Biochemist: The target is a CopZ zinc binding domain-containing protein from Rhodopirellula.

Target sequence: MGCLMKTDFFWICPKDVKDQSWLFYEIKEGKLVKNSFCQSMSCPRCGKFDELSALISIDDLSISVNATADWCLSGDGVILVSSRIKHMIISEFLDECNFIDHSALGDYSICIPANSFAVDAATSEMEFHRQCKACGRYRETCGFPVVSKDLTANIAMPTTFFENVRGRVFFYACSKKFKAALLKAKARGIYFDSVVMRSET

Starting minibinder: MLFIFFFFIHFFGGKFLRIKLLNRLKAEYLLKKYNGKKVLIAKLKRGGIERYILLKINEDGEFFFVMPIPKEQVEEILK

Predicted structure:
Amino acid sequence: MGCLMKTDFFWICPKDVKDQSWLFYEIKEGKLVKNSFCQSMSCPRCGKFDELSALISIDDLSISVNATADWCLSGDGVILVSSRIKHMIISEFLDECNFIDHSALGDYSICIPANSFAVDAATSEMEFHRQCKACGRYRETCGFPVVSKDLTANIAMPTTFFENVRGRVFFYACSKKFKAALLKAKARGIYFDSVVMRSET
Amino acid sequence: MLFIFFFFIHFFGGKFLRIKLLNRLKAEYLLKKYNGKKVLIAKLKRGGIERYILLKINEDGEFFFVMPIPKEQVEEILK
């Protein structure tokens, strides 16, 4: 069909950390458990829930932030950005990200891109495991994501979910311009990895 | 080397189905302890492009975190 090629777009890869932040889950008696609000909206068959809907109801969440970087991934898959990086994004990439604020987040905001893109399931080397017959979510995905065309926004999230047993991992791709802005701002806590596409034949 | 990792992972948690699926991806694996968790680093090579996947494994042998990672982060974990 075509060969794999690196693009001028990049996955924004948060560094892994020992001490996790939590928005949908909480530690009770040494065990990680879903908070009661997220449990109440969970699929009764697989336990998955709509993470974006839960974030919109942020006042109902039990939030624990344990972050020191500028771009952080929570233990339950949510991207938190420092106030400094939030304001850089607002200034240089107007309307490209939505931010959710809350007093429990302190100097951090939840960052959600306004735009999305599709990972090409037909040409992707991703595996999708244990699809729930009730809600259609997968228990987990893994593999090598491939896109079929260039992104048109400076930052976007995939419409194809990266899934693990705790839920969706919010994992974003960005333009060369967005990457350069993050590097110029010396944003801490991230690496970049090229987005890959299959060339047209 | 992949044969050795396959038996080791299979022995430690009944992860046979997930290891079998990762083997279909033709990935090389390395098990390591990192940030207080067992992690599996899978290296995939497709069309001359190397990619790495980080998988975190809980005490029950379940993958609870899966994401692509750049080579620089792999080097940091292996340190």

All structures, and all effects of mutations on binding, are computed rather than measured. What does I53K do in the binder?

Structural biologist: The modelled interaction gets weaker. Ile53, on the binder's third strand, rests against the target's Gly143, and with lysine there the binder can't be placed reliably. Glycine offers only backbone to lie against, so the likely problem is a charge with no partner. The starting design remains the baseline.

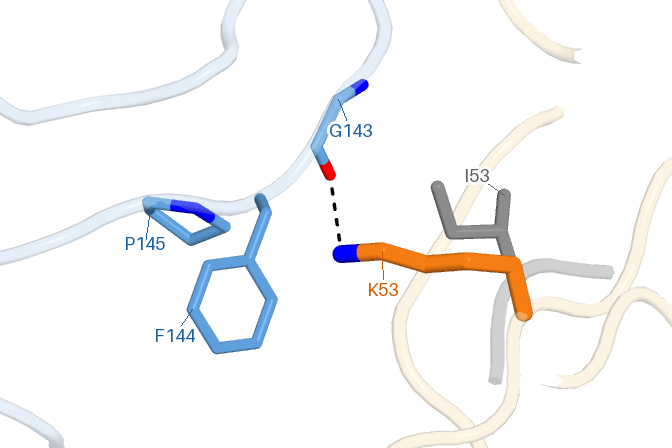
I53K beside target Gly143, Phe144 and Pro145, with the old side chain gray, the new one orange and target residues blue. In every panel, a dashed line is a polar contact in that particular model; some don't hold up in repeat predictions, and the text doesn't count them.

Biochemist: What about R51Y, on the same strand?

Structural biologist: It is predicted to be deleterious. The binder's Arg51 lies against target Phe144, forms a salt bridge with Asp193 and hydrogen bonds to the backbone of Ser194. The mutant gives no dependable structure. Tyrosine might manage the packing, but presumably can't replace arginine's charge and multiple hydrogen bond donors.

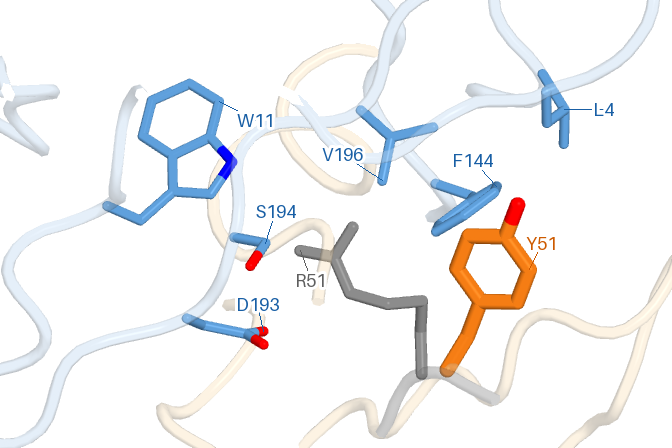
R51Y laid onto the baseline's pose, near target Phe144, Asp193 and Ser194.

Biochemist: And R46I?

Structural biologist: Predicted binding weakens, so arginine stays. On the binder's second strand, Arg46 touches target Glu125 and Phe144 and pairs its charge with the glutamate. Isoleucine can't make that salt bridge, a plausible cause, although the mutant's placement is too uncertain to show what it does instead.

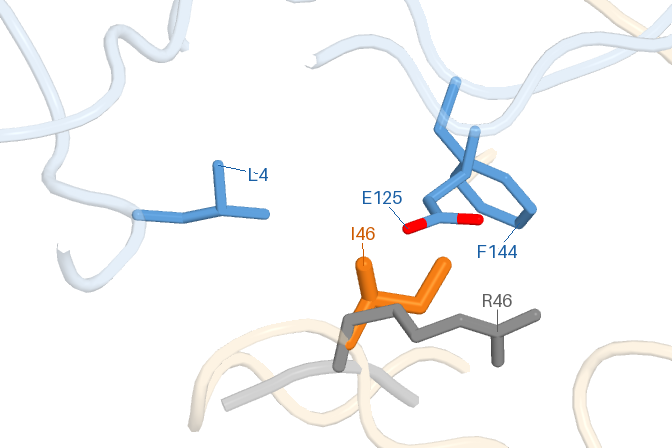
R46I with target Leu4, Glu125 and Phe144.

Biochemist: How does R51V fare?

Structural biologist: The modelled interaction is weaker than the baseline's, and no clear binding arrangement emerges. Valine is short and nonpolar, so it probably gives up arginine's links to target Asp193 and Ser194 while offering less surface to Phe144.

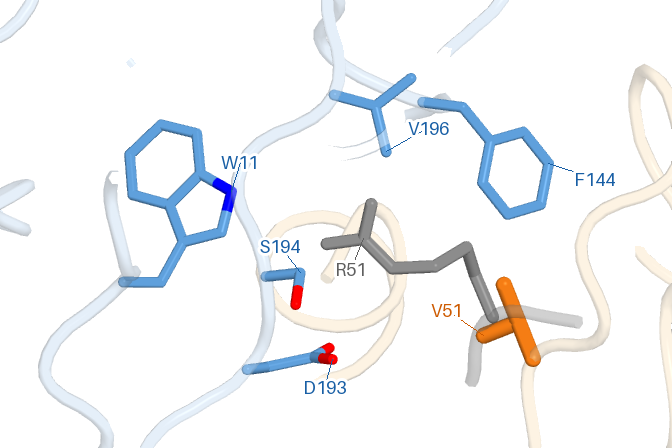
R51V among target Trp11, Phe144, Asp193 and Ser194.

Biochemist: What happens with N35K?

Structural biologist: This mutation is predicted to be deleterious. Asn35, in a binder loop, hydrogen bonds to both the side chain and backbone of target Asp16 and touches Val17 and Lys18. Lysine might seem a good partner for aspartate, but it is longer and would bring positive charge near the target's Lys18. Without a trustworthy model of the mutant, that remains conjecture.

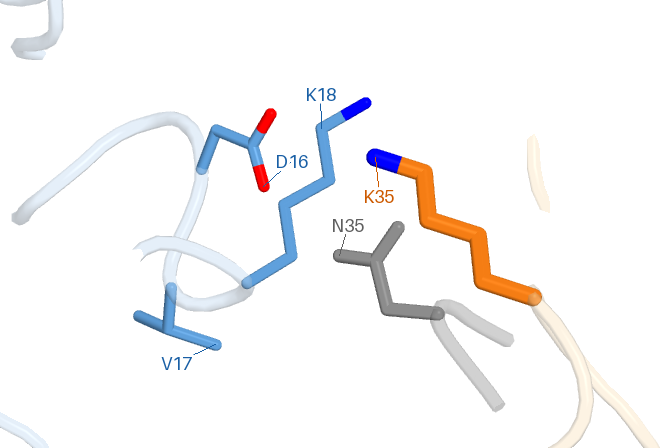
N35K next to target Asp16, Val17 and Lys18.

Biochemist: And histidine at position 51, R51H?

Structural biologist: The modelled interaction weakens, and the binder's position becomes uncertain. Histidine can form hydrogen bonds, but it is shorter than arginine and mostly uncharged. Together with tyrosine and valine, it suggests that the site by target Phe144 and Asp193 favors reach combined with a charged, hydrogen-bonding tip.

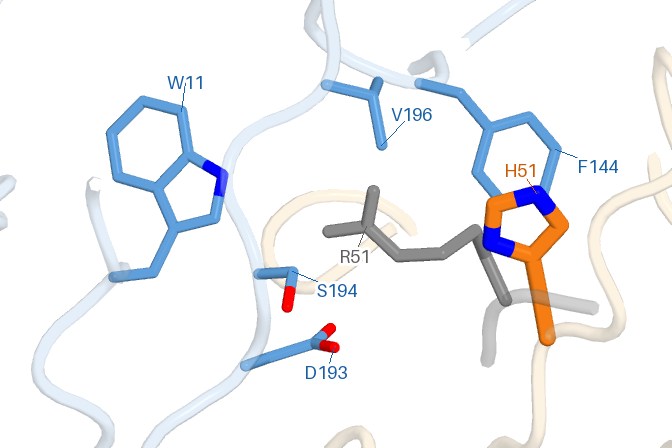
R51H with target Phe144, Asp193, Ser194 and Val196.

Biochemist: What does F64V do?

Structural biologist: It is predicted to be beneficial, and becomes the baseline. On the binder's fourth strand, valine keeps phenylalanine's backbone hydrogen bond to target Asn164 and its contact with Arg166. Elsewhere, binder Leu44 gains contact with target Gly143 and Phe144, and binder Ile49 with Phe144, while binder Asn35 lets go of Asp16 and Val17. Valine suits strands and may let the binder settle differently, but the local contacts alone don't explain the gain.

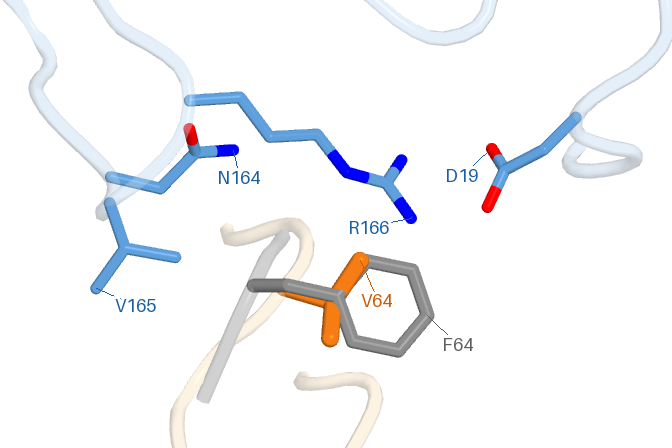
F64V alongside target Asn164, Val165 and Arg166.

Biochemist: With Val64 in place, what about L25Y?

Structural biologist: The modelled interaction gets much weaker. Leu25, on the binder's second helix, nestles against target Glu127, Cys142 and Gly143. The mutant has no convincing fit, perhaps because a large, rigid ring can't be accommodated so close to the target's backbone.

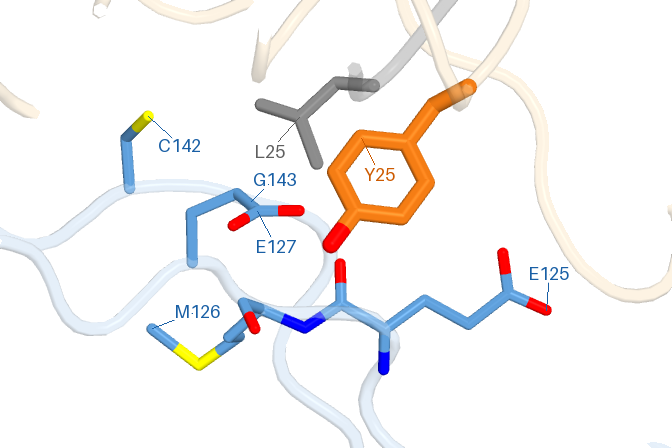
L25Y superimposed on the baseline's pose, by target Glu127, Cys142 and Gly143.

Biochemist: And P70Y?

Structural biologist: That is predicted to be strongly deleterious. Pro70 sits in a binder loop against target Cys13, Tyr191 and Asp193, and with tyrosine the complex is no longer well defined. The mutation adds bulk and removes proline's restraint on the backbone, and either could unsettle the loop.

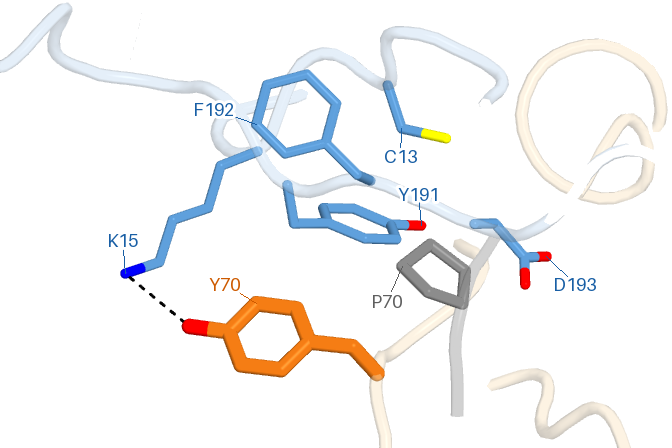
P70Y facing target Cys13, Tyr191 and Asp193.

Biochemist: How does R46V compare with the baseline?

Structural biologist: Its modelled interaction is weaker. Valine still touches target Glu125 and Phe144 and adds Leu4, but the salt bridge is gone. Other contacts shift both ways: binder Pro68 gains target Phe144, for example, while binder Leu44 loses it. Since isoleucine also falls short, nonpolar packing seems a poor substitute for positive charge here.

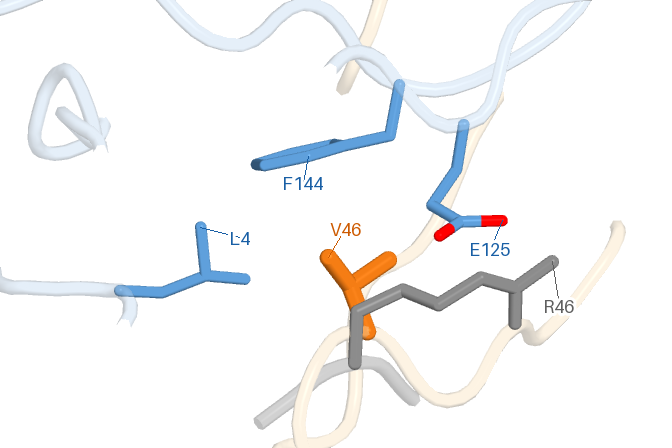
R46V beside target Leu4, Glu125 and Phe144.

Biochemist: What is the effect of L54R?

Structural biologist: A large drop in predicted binding. Leu54, on the binder's third strand, makes a hydrophobic contact with target Val17. The mutant can't be positioned with any certainty, and a long, charged side chain is probably a poor match for that nonpolar neighbor.

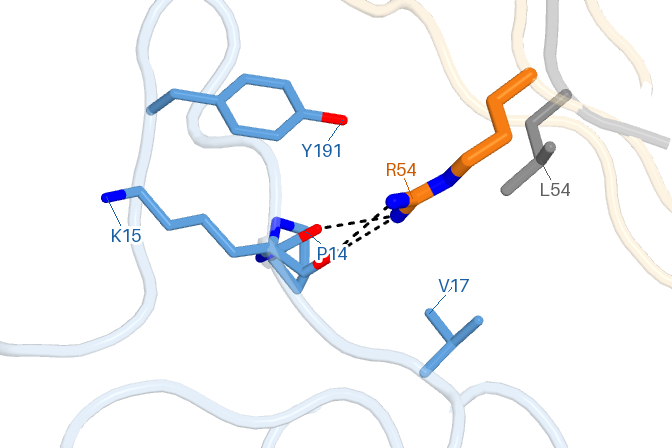
L54R near target Pro14, Lys15, Val17 and Tyr191.

Biochemist: And next door, I53L?

Structural biologist: The modelled interaction gets stronger, so I53L joins F64V in the baseline. Leucine keeps the contact with target Gly143 and also reaches Phe144. Binder Arg51 gains a hydrogen bond to the backbone of target Pro145 and a contact with Val196, though binder Leu25 and Leu44 lose touch with Gly143. Leucine branches farther from the backbone than isoleucine, which may suit this surface better without introducing lysine's charge.

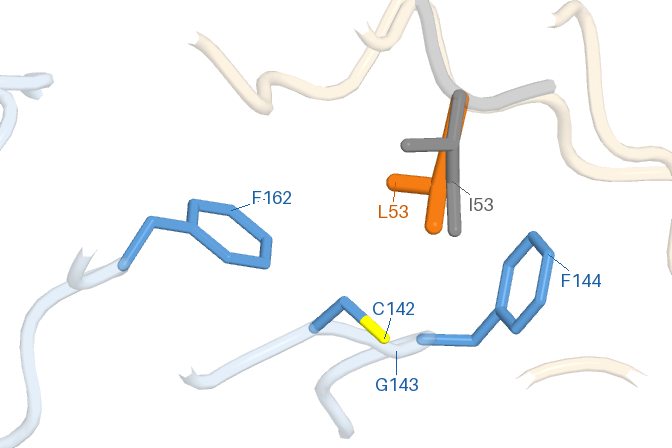
I53L with target Cys142, Gly143, Phe144 and Phe162.

Biochemist: On that baseline, what does L44Y do?

Structural biologist: It is predicted to be highly deleterious. Leu44, on the binder's second strand, leans on target Phe144. Pairing two aromatic rings sounds attractive, but no reliable complex results. Tyrosine's broad, stiff ring may be unable to adopt a suitable angle.

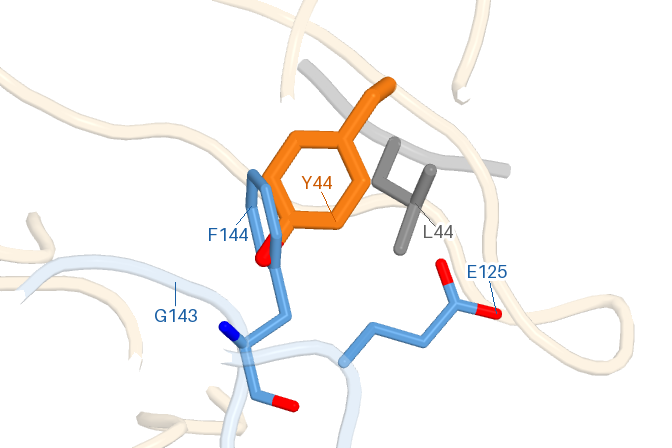
L44Y overlaid on the baseline's pose, with target Glu125, Gly143 and Phe144.

Biochemist: What about I69K?

Structural biologist: The modelled interaction becomes far weaker, with no settled placement for the binder. Ile69, in a binder loop, only grazes target Cys13 and Asp193, so its contacts don't account for so large an effect. It might support the binder's own structure around Pro70.

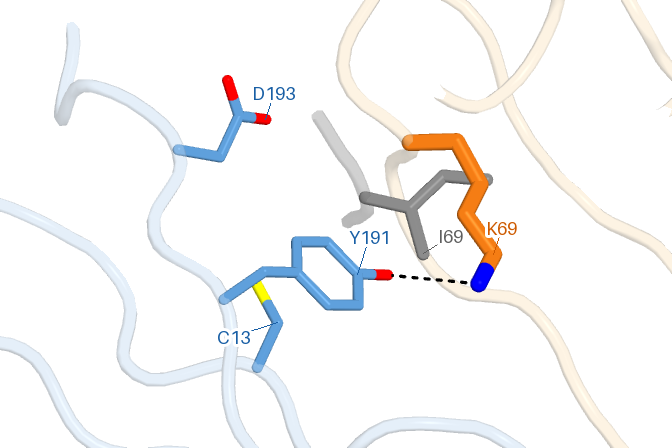
I69K near target Cys13, Tyr191 and Asp193.

Biochemist: How does L44G come out?

Structural biologist: Predicted binding is much weaker. Without a side chain, binder position 44 hardly reaches target Phe144. Farther away, binder Pro70 loses target Cys13 and Phe192, and binder Glu72 loses Tyr191. Glycine probably both removes useful packing and loosens the strand.

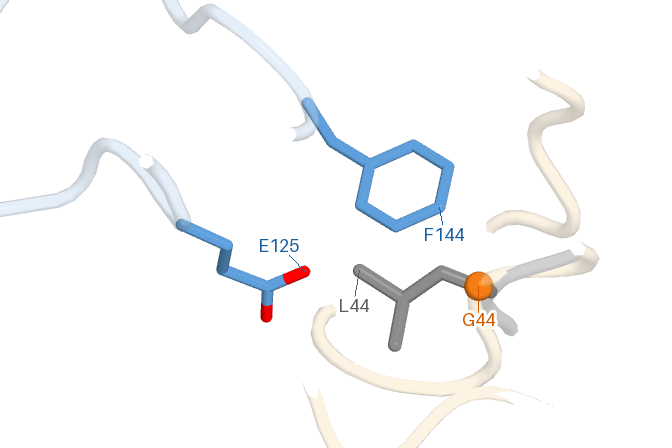
L44G beside target Glu125 and Phe144.

Biochemist: And L44R?

Structural biologist: This mutation is predicted to be beneficial, and is carried forward. Arginine preserves the contact with target Phe144 and adds a salt bridge to Glu125. Binder Arg46 also picks up target Leu4 and a hydrogen bond to the backbone of Thr123. Arginine's flexible stem apparently supplies the packing that glycine lacks, without tyrosine's rigid bulk, while its tip meets the negative charge.

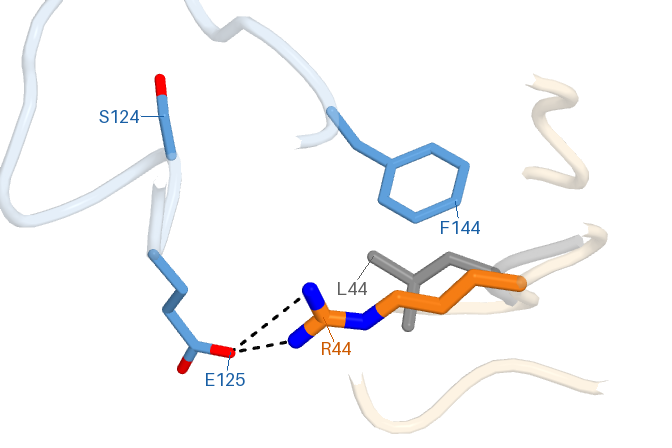
L44R with target Ser124, Glu125 and Phe144.

Biochemist: Which design is best overall?

Structural biologist: L44R/I53L/F64V, whose modelled interaction is far stronger than the starting design's and whose interface is predicted with confidence.

Its sequence: MLFIFFFFIHFFGGKFLRIKLLNRLKAEYLLKKYNGKKVLIAKRKRGGIERYLLLKINEDGEFVFVMPIPKEQVEEILK

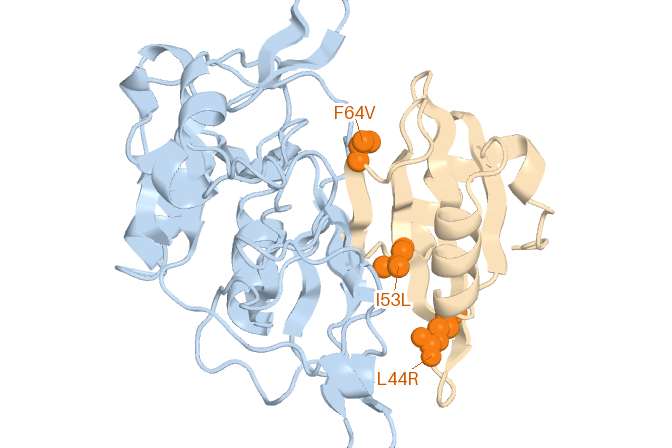
The whole final complex, with the target pale blue, the binder pale orange and the side chains of L44R/I53L/F64V as orange spheres.

Biochemist: So what does this target want from a binder?

Structural biologist: The predictions favor aliphatic packing around target Gly143 and Phe144, with positive charge toward Glu125. In the binder, that means leucine at 53 and arginine at 44, 46 and 51. In the final model Arg44 holds the salt bridge, while Arg46 and Arg51 hydrogen bond to target backbone in place of their original charge pairs.

They also favor valine at binder position 64, where backbone hydrogen bonds tie Phe63 and Val64 to target Val165 and Asn164. Nonpolar binder residues extend the interface: Leu25 against target Glu127 and Cys142, Pro68 against Trp11, Pro145, Phe162 and Phe171, and Pro70 against Cys13 and Tyr191. Binder Arg18, Lys56 and Glu62 form salt bridges with target Glu140, Asp19 and Arg139, respectively, though no mutant tests those pairs or Pro68.

The predictions argue against replacing binder Arg46 or Arg51, putting positive charge at 35, 53, 54 or 69, placing tyrosine at 25, 44 or 70, or cutting 44 back to glycine. They favor a new charge where it can reach a partner while the side chain keeps its packing.